# Editing a nanobody against Ac29

Ac29 is a protein from Alphabaculovirus. The site considered here was largely helical, with hydrophobic side chains set among charged and polar ones.

Target sequence: MPALYKIYQKKEGERRRKLINQSQNDDLRRQLNEIMQIKKTLSIKIEHWERIKQITKDPREISEIERKLQCMRMEFLNFSTNKF

Starting nanobody: QVQLQESGGGLVQPGGSLRLSCAASGFTFSTAVMSWVRQAPGEGREWVSSISWFGVLEWYADSVKGRFTIARDNVKNTLYLLMDSLKSDDTAVYYCAKGLFTPDGGRADYWGQGTQVTVSS

All structures and binding effects described here were predicted by computation, not measured. Numbering is sequential along each chain, without an antibody scheme. Each mutant was compared with its parent, the best design so far, and edited residues always belong to the nanobody.

Initially, the nanobody's CDR2 loop gathered around target Glu75, hydrogen-bonding to it through Ser52 and the backbone of residues 54 to 56. CDR3 lay against the target's N-terminal stretch.

## Mutant 1: W53K and P103I

Trp53 rested against target Glu75, Asn78, Phe79 and Lys83, while Pro103 had no stable partner. The mutant scored below the parent and could not be placed reliably. Losing the broad indole surface may have contributed, but neither edit was isolated.

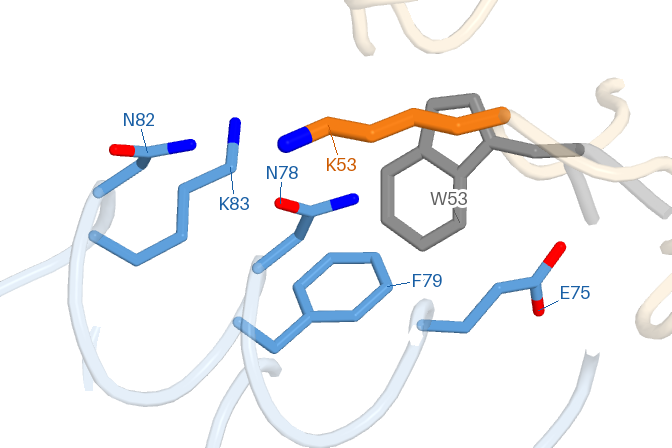
W53K beside target Glu75, Asn78 and Phe79, with the old side chain gray, the new one orange and target residues blue. Throughout, dashed lines are the polar contacts of just the one model drawn; the text follows the consensus of the predictions, so the two can differ.

## Mutant 2: F101L

Phe101, in CDR3, touched target Tyr5 and Ile7. With leucine there, the design scored above the parent and replaced it.

Leu101 made no lasting contact. The pose shifted: nanobody Leu57 reached target Lys45, while Trp47 and Leu100 lost their packing against target Pro2 and Phe84, respectively. Releasing the N-terminal stretch may have let CDR2 settle better.

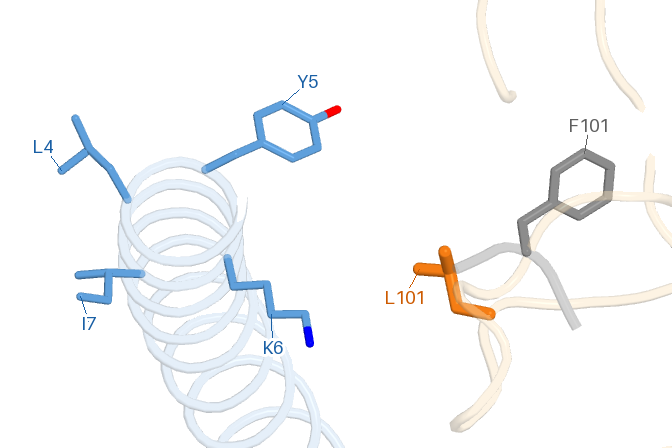
F101L beside target Tyr5 and Ile7.

## Mutant 3: V56Y

Val56, in CDR2, nestled against target Cys71, Met72 and Glu75. Tyrosine scored far below the parent. No dependable pose emerged, probably because the ring was too large for a space that suited valine.

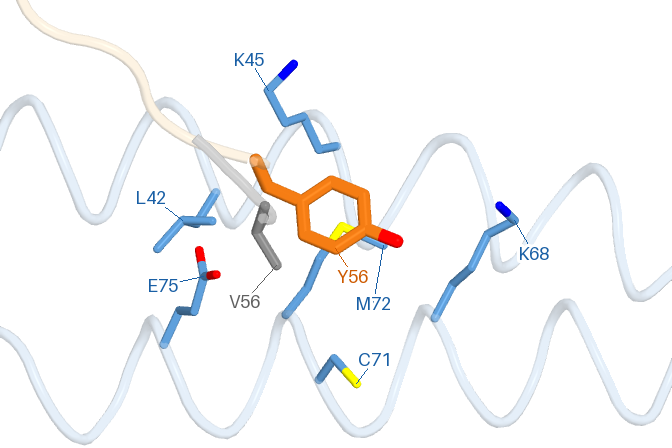
V56Y among target Leu42, Cys71, Met72 and Glu75.

## Mutant 4: S52G and F54N

Ser52 hydrogen-bonded to target Glu75, and Phe54 covered target Cys71, Met74 and Glu75. This pair scored far below the parent, leaving the placement uncertain. Removing both a hydroxyl and an aromatic ring plausibly undermined the grip around the glutamate.

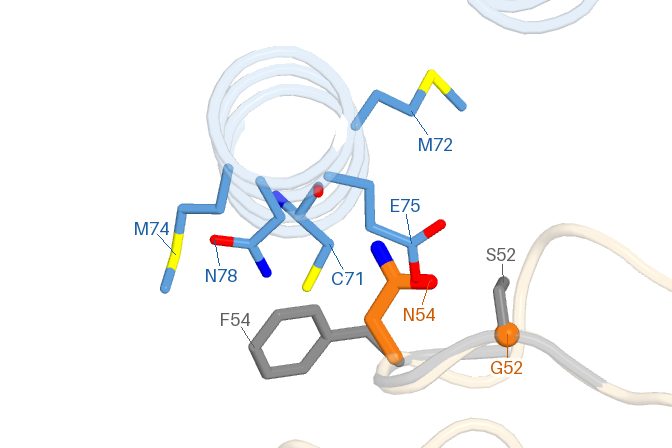
F54N and S52G laid onto the parent's pose, near target Met74 and Glu75.

## Mutant 5: S52A and W53R

Ser52 bonded to target Glu75, while Trp53 lay across target Glu75, Asn78 and Phe79. The mutant scored far below the parent and had no convincing pose. Alanine cannot supply serine's side-chain hydrogen bond, and any attraction between arginine and the glutamate apparently did not compensate.

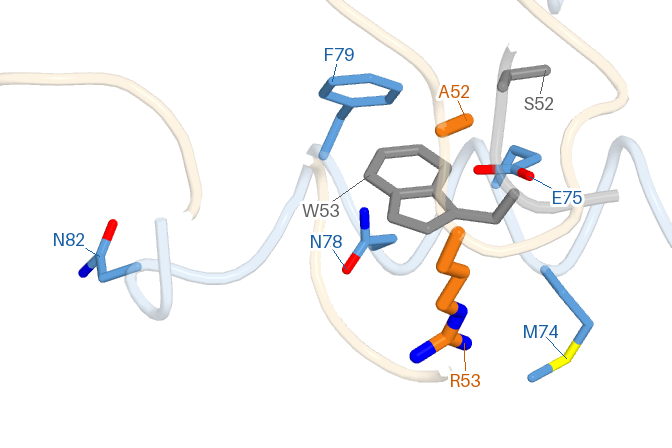
W53R and S52A beside target Glu75, Asn78 and Phe79.

## Mutant 6: W53R, L57V, T102S and P103L

Trp53 touched target Glu75, Asn78 and Phe79, and Leu57 met target Leu42 and Lys45. Thr102 and Pro103 lacked steady partners. Together the edits scored far below the parent, with no reliable placement. The CDR2 changes were the likelier cause, since they altered established contacts.

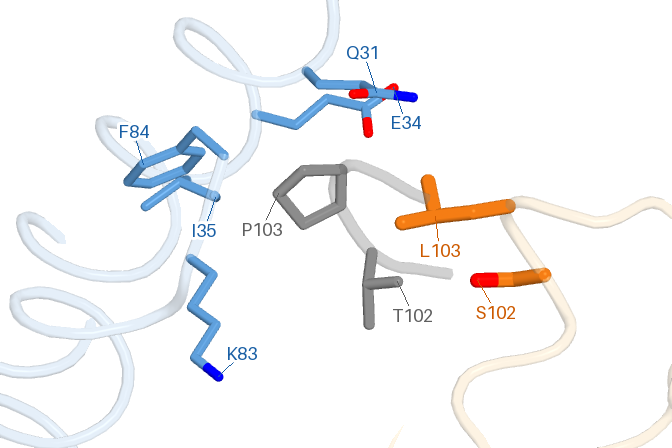
P103L and T102S laid onto the parent's pose, near target Glu34, Ile35 and Phe84.

## Mutant 7: T102L

Thr102, in CDR3, had no consistent contact with the target. Leucine scored about level with the parent, which was kept. The pose moved, but Leu102 also found no partner, so its added hydrophobic surface seemingly went unused.

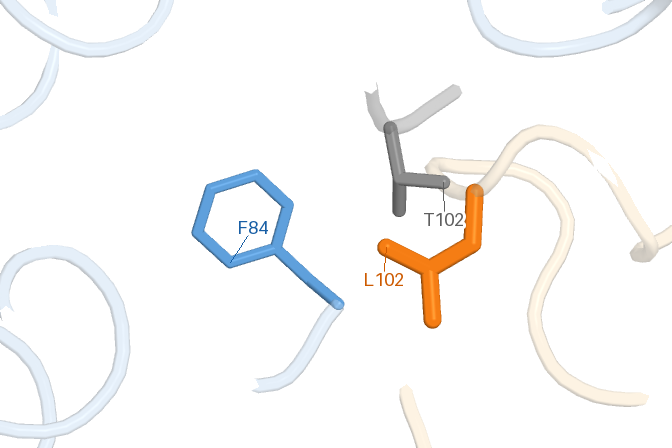
T102L near target Phe84, with the parent laid onto the new pose.

## Mutant 8: V33I, W53Q, F54S and G105L

Trp53 and Phe54 lay along the target helix between Cys71 and Phe79, whereas Val33 and Gly105 had no stable contacts. The result scored far below the parent, and its pose was unresolved. Exchanging both rings for polar groups probably removed too much packing.

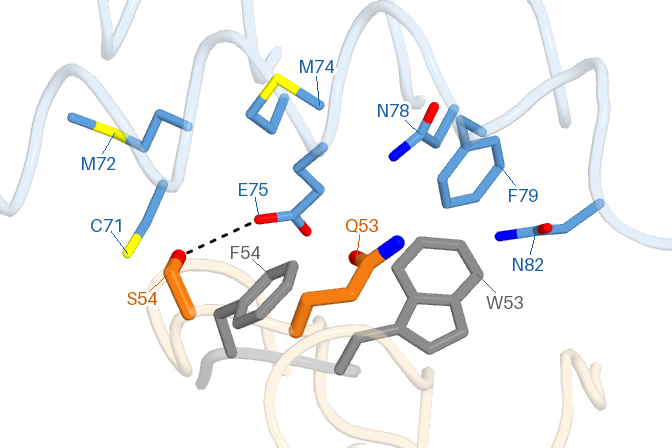
F54S and W53Q beside target Met74, Glu75 and Phe79.

## Mutant 9: W53H and D104F

Trp53 leaned on target Glu75, Asn78 and Phe79, while Asp104 in CDR3 had no regular partner. This mutant scored far above the parent, and both edits were carried forward.

In a shifted pose, His53 kept those contacts and hydrogen-bonded to the backbone of target Lys83. Nanobody Val33 gained packing against target Phe79 and Phe84. Phe104 only grazed target Glu34, although removing a negative charge near that glutamate may have helped.

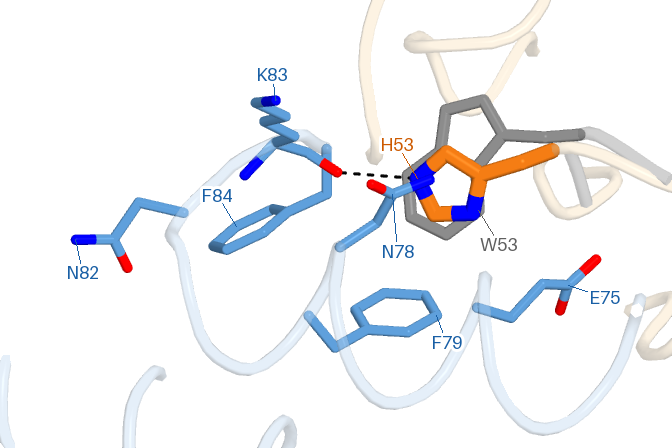
W53H beside target Glu75, Asn78, Phe79 and Lys83.

## Mutant 10: F104D and G105L

Phe104 brushed target Glu34, and Gly105 made no persistent contact. The pair scored roughly level with the parent and was not adopted. Asp104 just reached target Arg30 and Leu105 found no partner, so contact remained marginal.

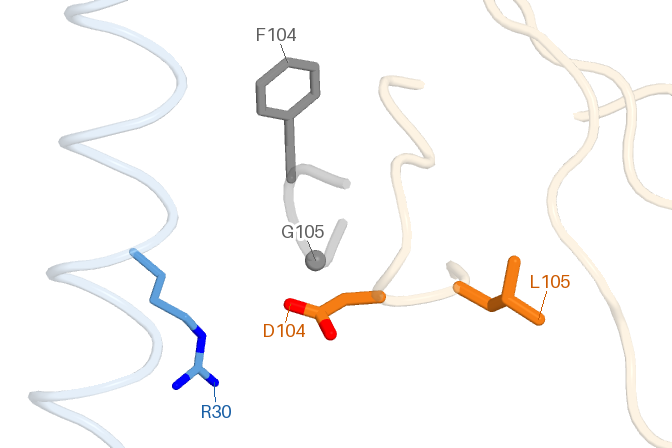
F104D and G105L near target Arg30, with the parent laid onto the new pose.

## Mutant 11: F104D

Here Phe104, with its light touch on target Glu34, was changed alone. The mutant scored far below the parent.

Asp104 had no steady contact, although nanobody Ser52 gained packing against target Phe79 and His53 a hydrogen bond to target Glu75. This reversal suggested that Phe104 mattered to the gain in mutant 9. Leu105 may have been a hydrophobic substitute in mutant 10, but the contacts did not explain the difference.

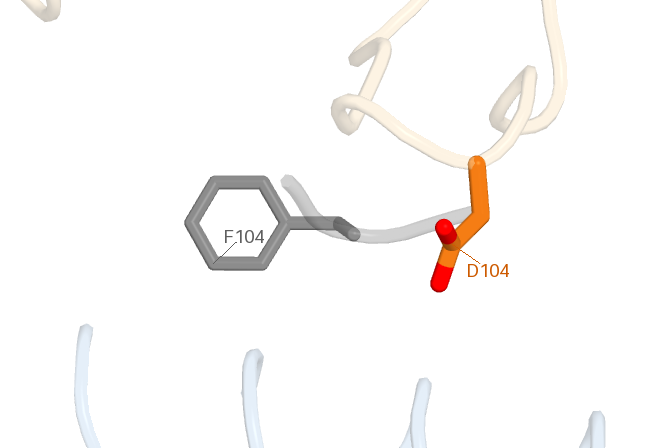
F104D with the parent laid onto the new pose and no target residue close enough to draw.

## Mutant 12: T31I, S52T, H53A and L100R

Thr31 in CDR1 skimmed target Lys83 and Phe84, and Ser52 bonded to target Glu75. His53 contacted target Glu75, Asn78, Phe79 and Lys83, while Leu100 shared a backbone hydrogen bond with target Phe84. The combination scored above the parent and took its place.

Arg100 formed a salt bridge with target Glu34 and lay against target Ile35 and Ile38, a good match for its charged tip and long aliphatic stem. Thr52 kept the hydrogen bond and packed against target Glu75 and Phe79. The backbones of Ile31 and Ala53 bonded to target Asn78 and Glu75, respectively. No single edit could be credited, but a ring at position 53 was evidently dispensable in this setting.

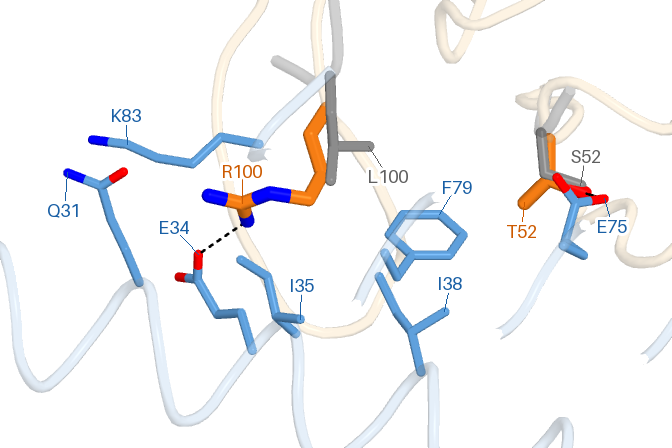
L100R and S52T with target Glu34, Ile35, Ile38, Glu75 and Phe79.

## Mutant 13: I31D and F104S

Ile31 bonded through its backbone to target Asn78, and Phe104 now rested on target Gln37 and Ile38. These edits scored far below the parent.

Asp31 kept the backbone bond and Ser104 hydrogen-bonded to target Glu34, but nanobody Arg100 lost its salt bridge and its contact with target Ile35. The new polar bonds apparently did not repay the lost packing and charge pairing.

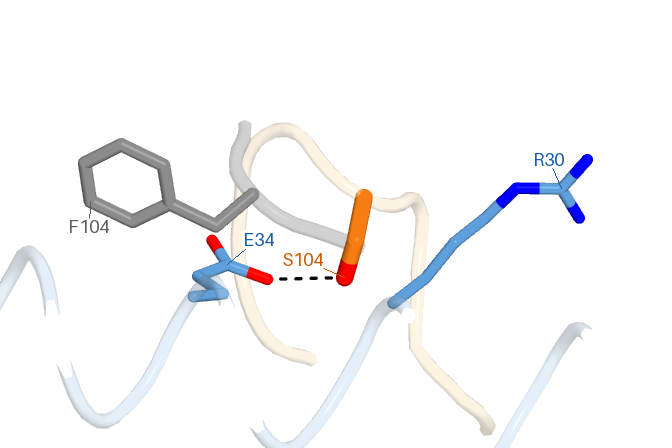
F104S near target Arg30 and Glu34, with the parent laid onto the new pose.

## Mutant 14: I31F, T52Y, A53K and G105Y

Ile31 bonded to target Asn78, Thr52 and Ala53 held target Glu75, and Gly105 grazed target Glu34. The mutant scored far below the parent and could not be positioned with confidence. Every replacement was larger, and crowding around target Glu75 was a likely cause.

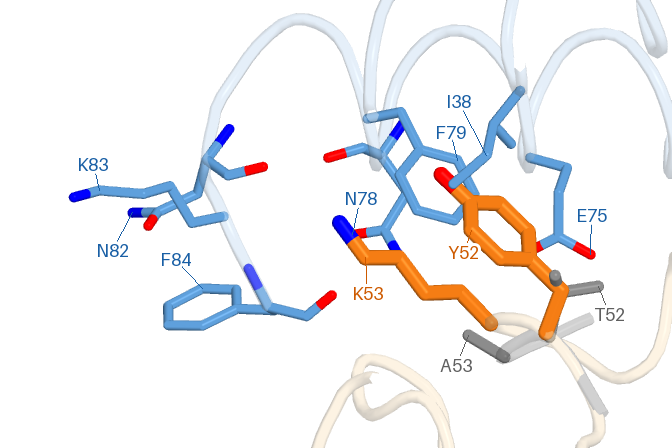
T52Y and A53K laid onto the parent's pose, near target Glu75, Asn78 and Phe79.

## Mutant 15: I31K, F54T, V56M and R107K

Ile31 and Phe54 both met target Asn78, with the ring also covering target Met74 and Glu75. Val56 sat among target Leu42, Lys45, Cys71, Met72 and Glu75, and Arg107 formed a salt bridge with target Asp27. This set scored far below the parent, without a trustworthy pose. Losing the ring and lengthening residue 56 may have spoiled the fit of CDR2.

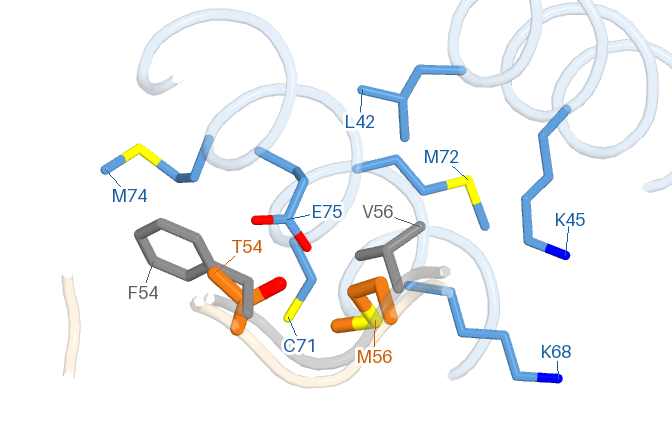
V56M and F54T laid onto the parent's pose, near target Leu42, Met72 and Met74.

## Mutant 16: V56W and L57I

Val56 sat between the target helices bearing Leu42 and Met72, while Leu57 touched target Thr41 and Leu42. The pair scored far below the parent, and no clear pose formed. As with tyrosine and methionine, excess size at position 56 was a plausible reason.

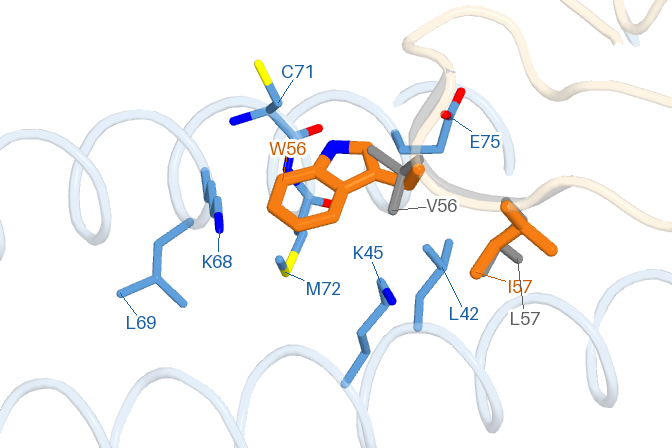
V56W and L57I laid onto the parent's pose, near target Leu42, Lys45 and Met72.

## Mutant 17: L57E and G106P

Leu57 lay against target Thr41 and Leu42, and the Gly106 backbone hydrogen-bonded to target Glu34. The design scored far below the parent and lacked a reliable pose. Either edit could have been responsible: glutamate puts charge on a hydrophobic contact, while proline restricts the backbone and lacks an amide hydrogen.

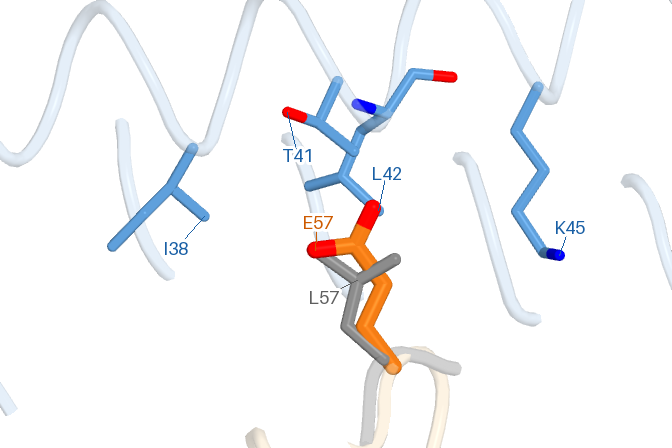
L57E laid onto the parent's pose, near target Thr41, Leu42 and Lys45.

## Mutant 18: I31L and V33A

In CDR1, the Ile31 backbone bonded to target Asn78, and Val33 touched target Phe79. The mutant scored far below the parent.

Leu31 preserved the bond, but Ala33 made no steady contact, and nanobody Arg100 lost its packing against target Ile35 and Ile38. Alanine was probably too short to reach target Phe79, which may have loosened the neighbouring interface.

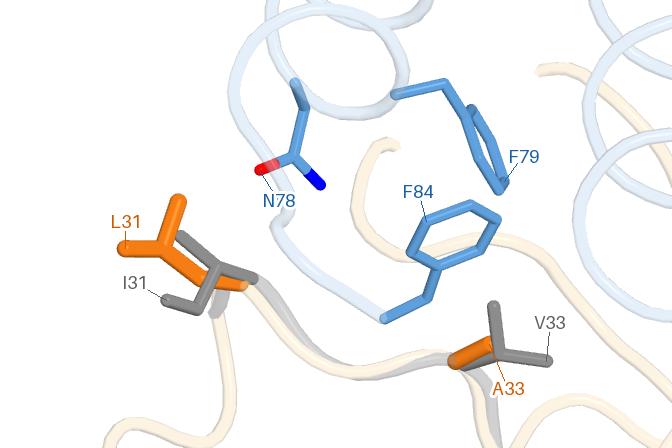
I31L and V33A beside target Asn78, Phe79 and Phe84.

## Mutant 19: I31L, V33I, A53G and F54D

Ile31 and Val33 met target Asn78 and Phe79, respectively. Ala53 and Phe54 made backbone bonds to target Glu75, with the ring also against target Met74 and Asn78. The combination scored far below the parent, its placement uncertain. Aspartate may have both removed packing and repelled the target glutamate.

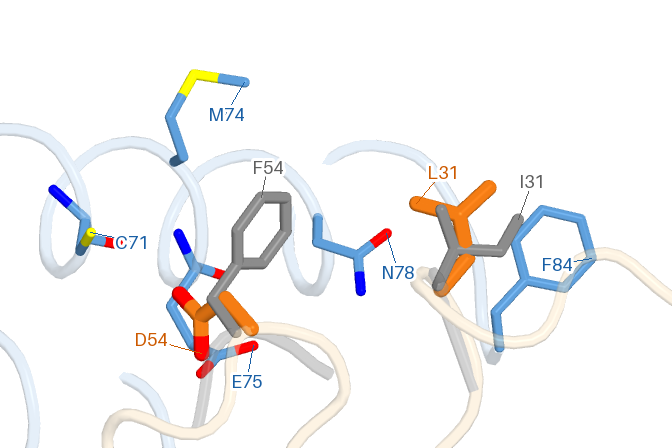
F54D and I31L laid onto the parent's pose, near target Met74, Glu75 and Asn78.

## The resulting design

Mutant 12 was the best overall and scored far above the start, with a confidently predicted interface. Relative to the start, it carried T31I, S52T, W53A, L100R, F101L and D104F.

Final nanobody: QVQLQESGGGLVQPGGSLRLSCAASGFTFSIAVMSWVRQAPGEGREWVSSITAFGVLEWYADSVKGRFTIARDNVKNTLYLLMDSLKSDDTAVYYCAKGRLTPFGGRADYWGQGTQVTVSS

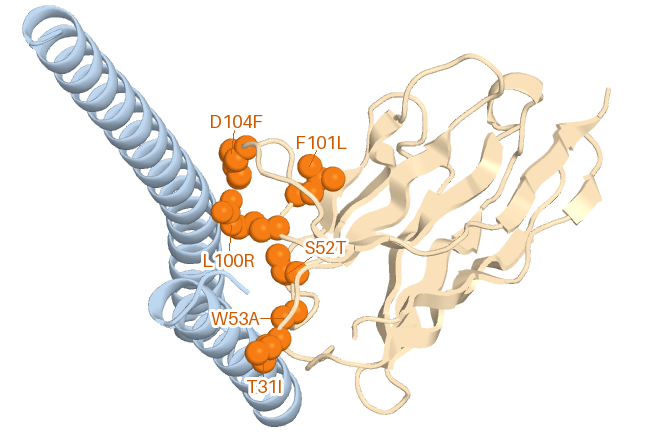
The final complex, with the target pale blue, the nanobody pale orange and side chains that differ from the start as orange spheres.

## What Ac29 wants from a binder

The predictions favored a CDR2 that surrounded target Glu75 with hydrogen bonds, from a small hydroxyl side chain at position 52 and the backbone of residues 53 to 56. Hydrophobic packing flanked these bonds, supplied by aromatic Phe54, compact Val56 and Leu57. Alanine or histidine served at position 53 in the higher-scoring combinations. In CDR1, Val33 reached target Phe79 and the Ile31 backbone bonded to target Asn78.

In CDR3, the favored design paired Arg100 and Arg107 with target Glu34 and Asp27, respectively, laid Phe104 on target Gln37 and Ile38, and kept Gly106 for a backbone bond to target Glu34.

The clearest things to avoid were tyrosine at nanobody position 56 and aspartate alone at 104. Combined edits also argued, less directly, against other large residues at 56, polar replacements for Phe54, lysine or arginine at 53, losing the small hydroxyl residue at 52, shortening Val33, charge at 57 and proline at 106.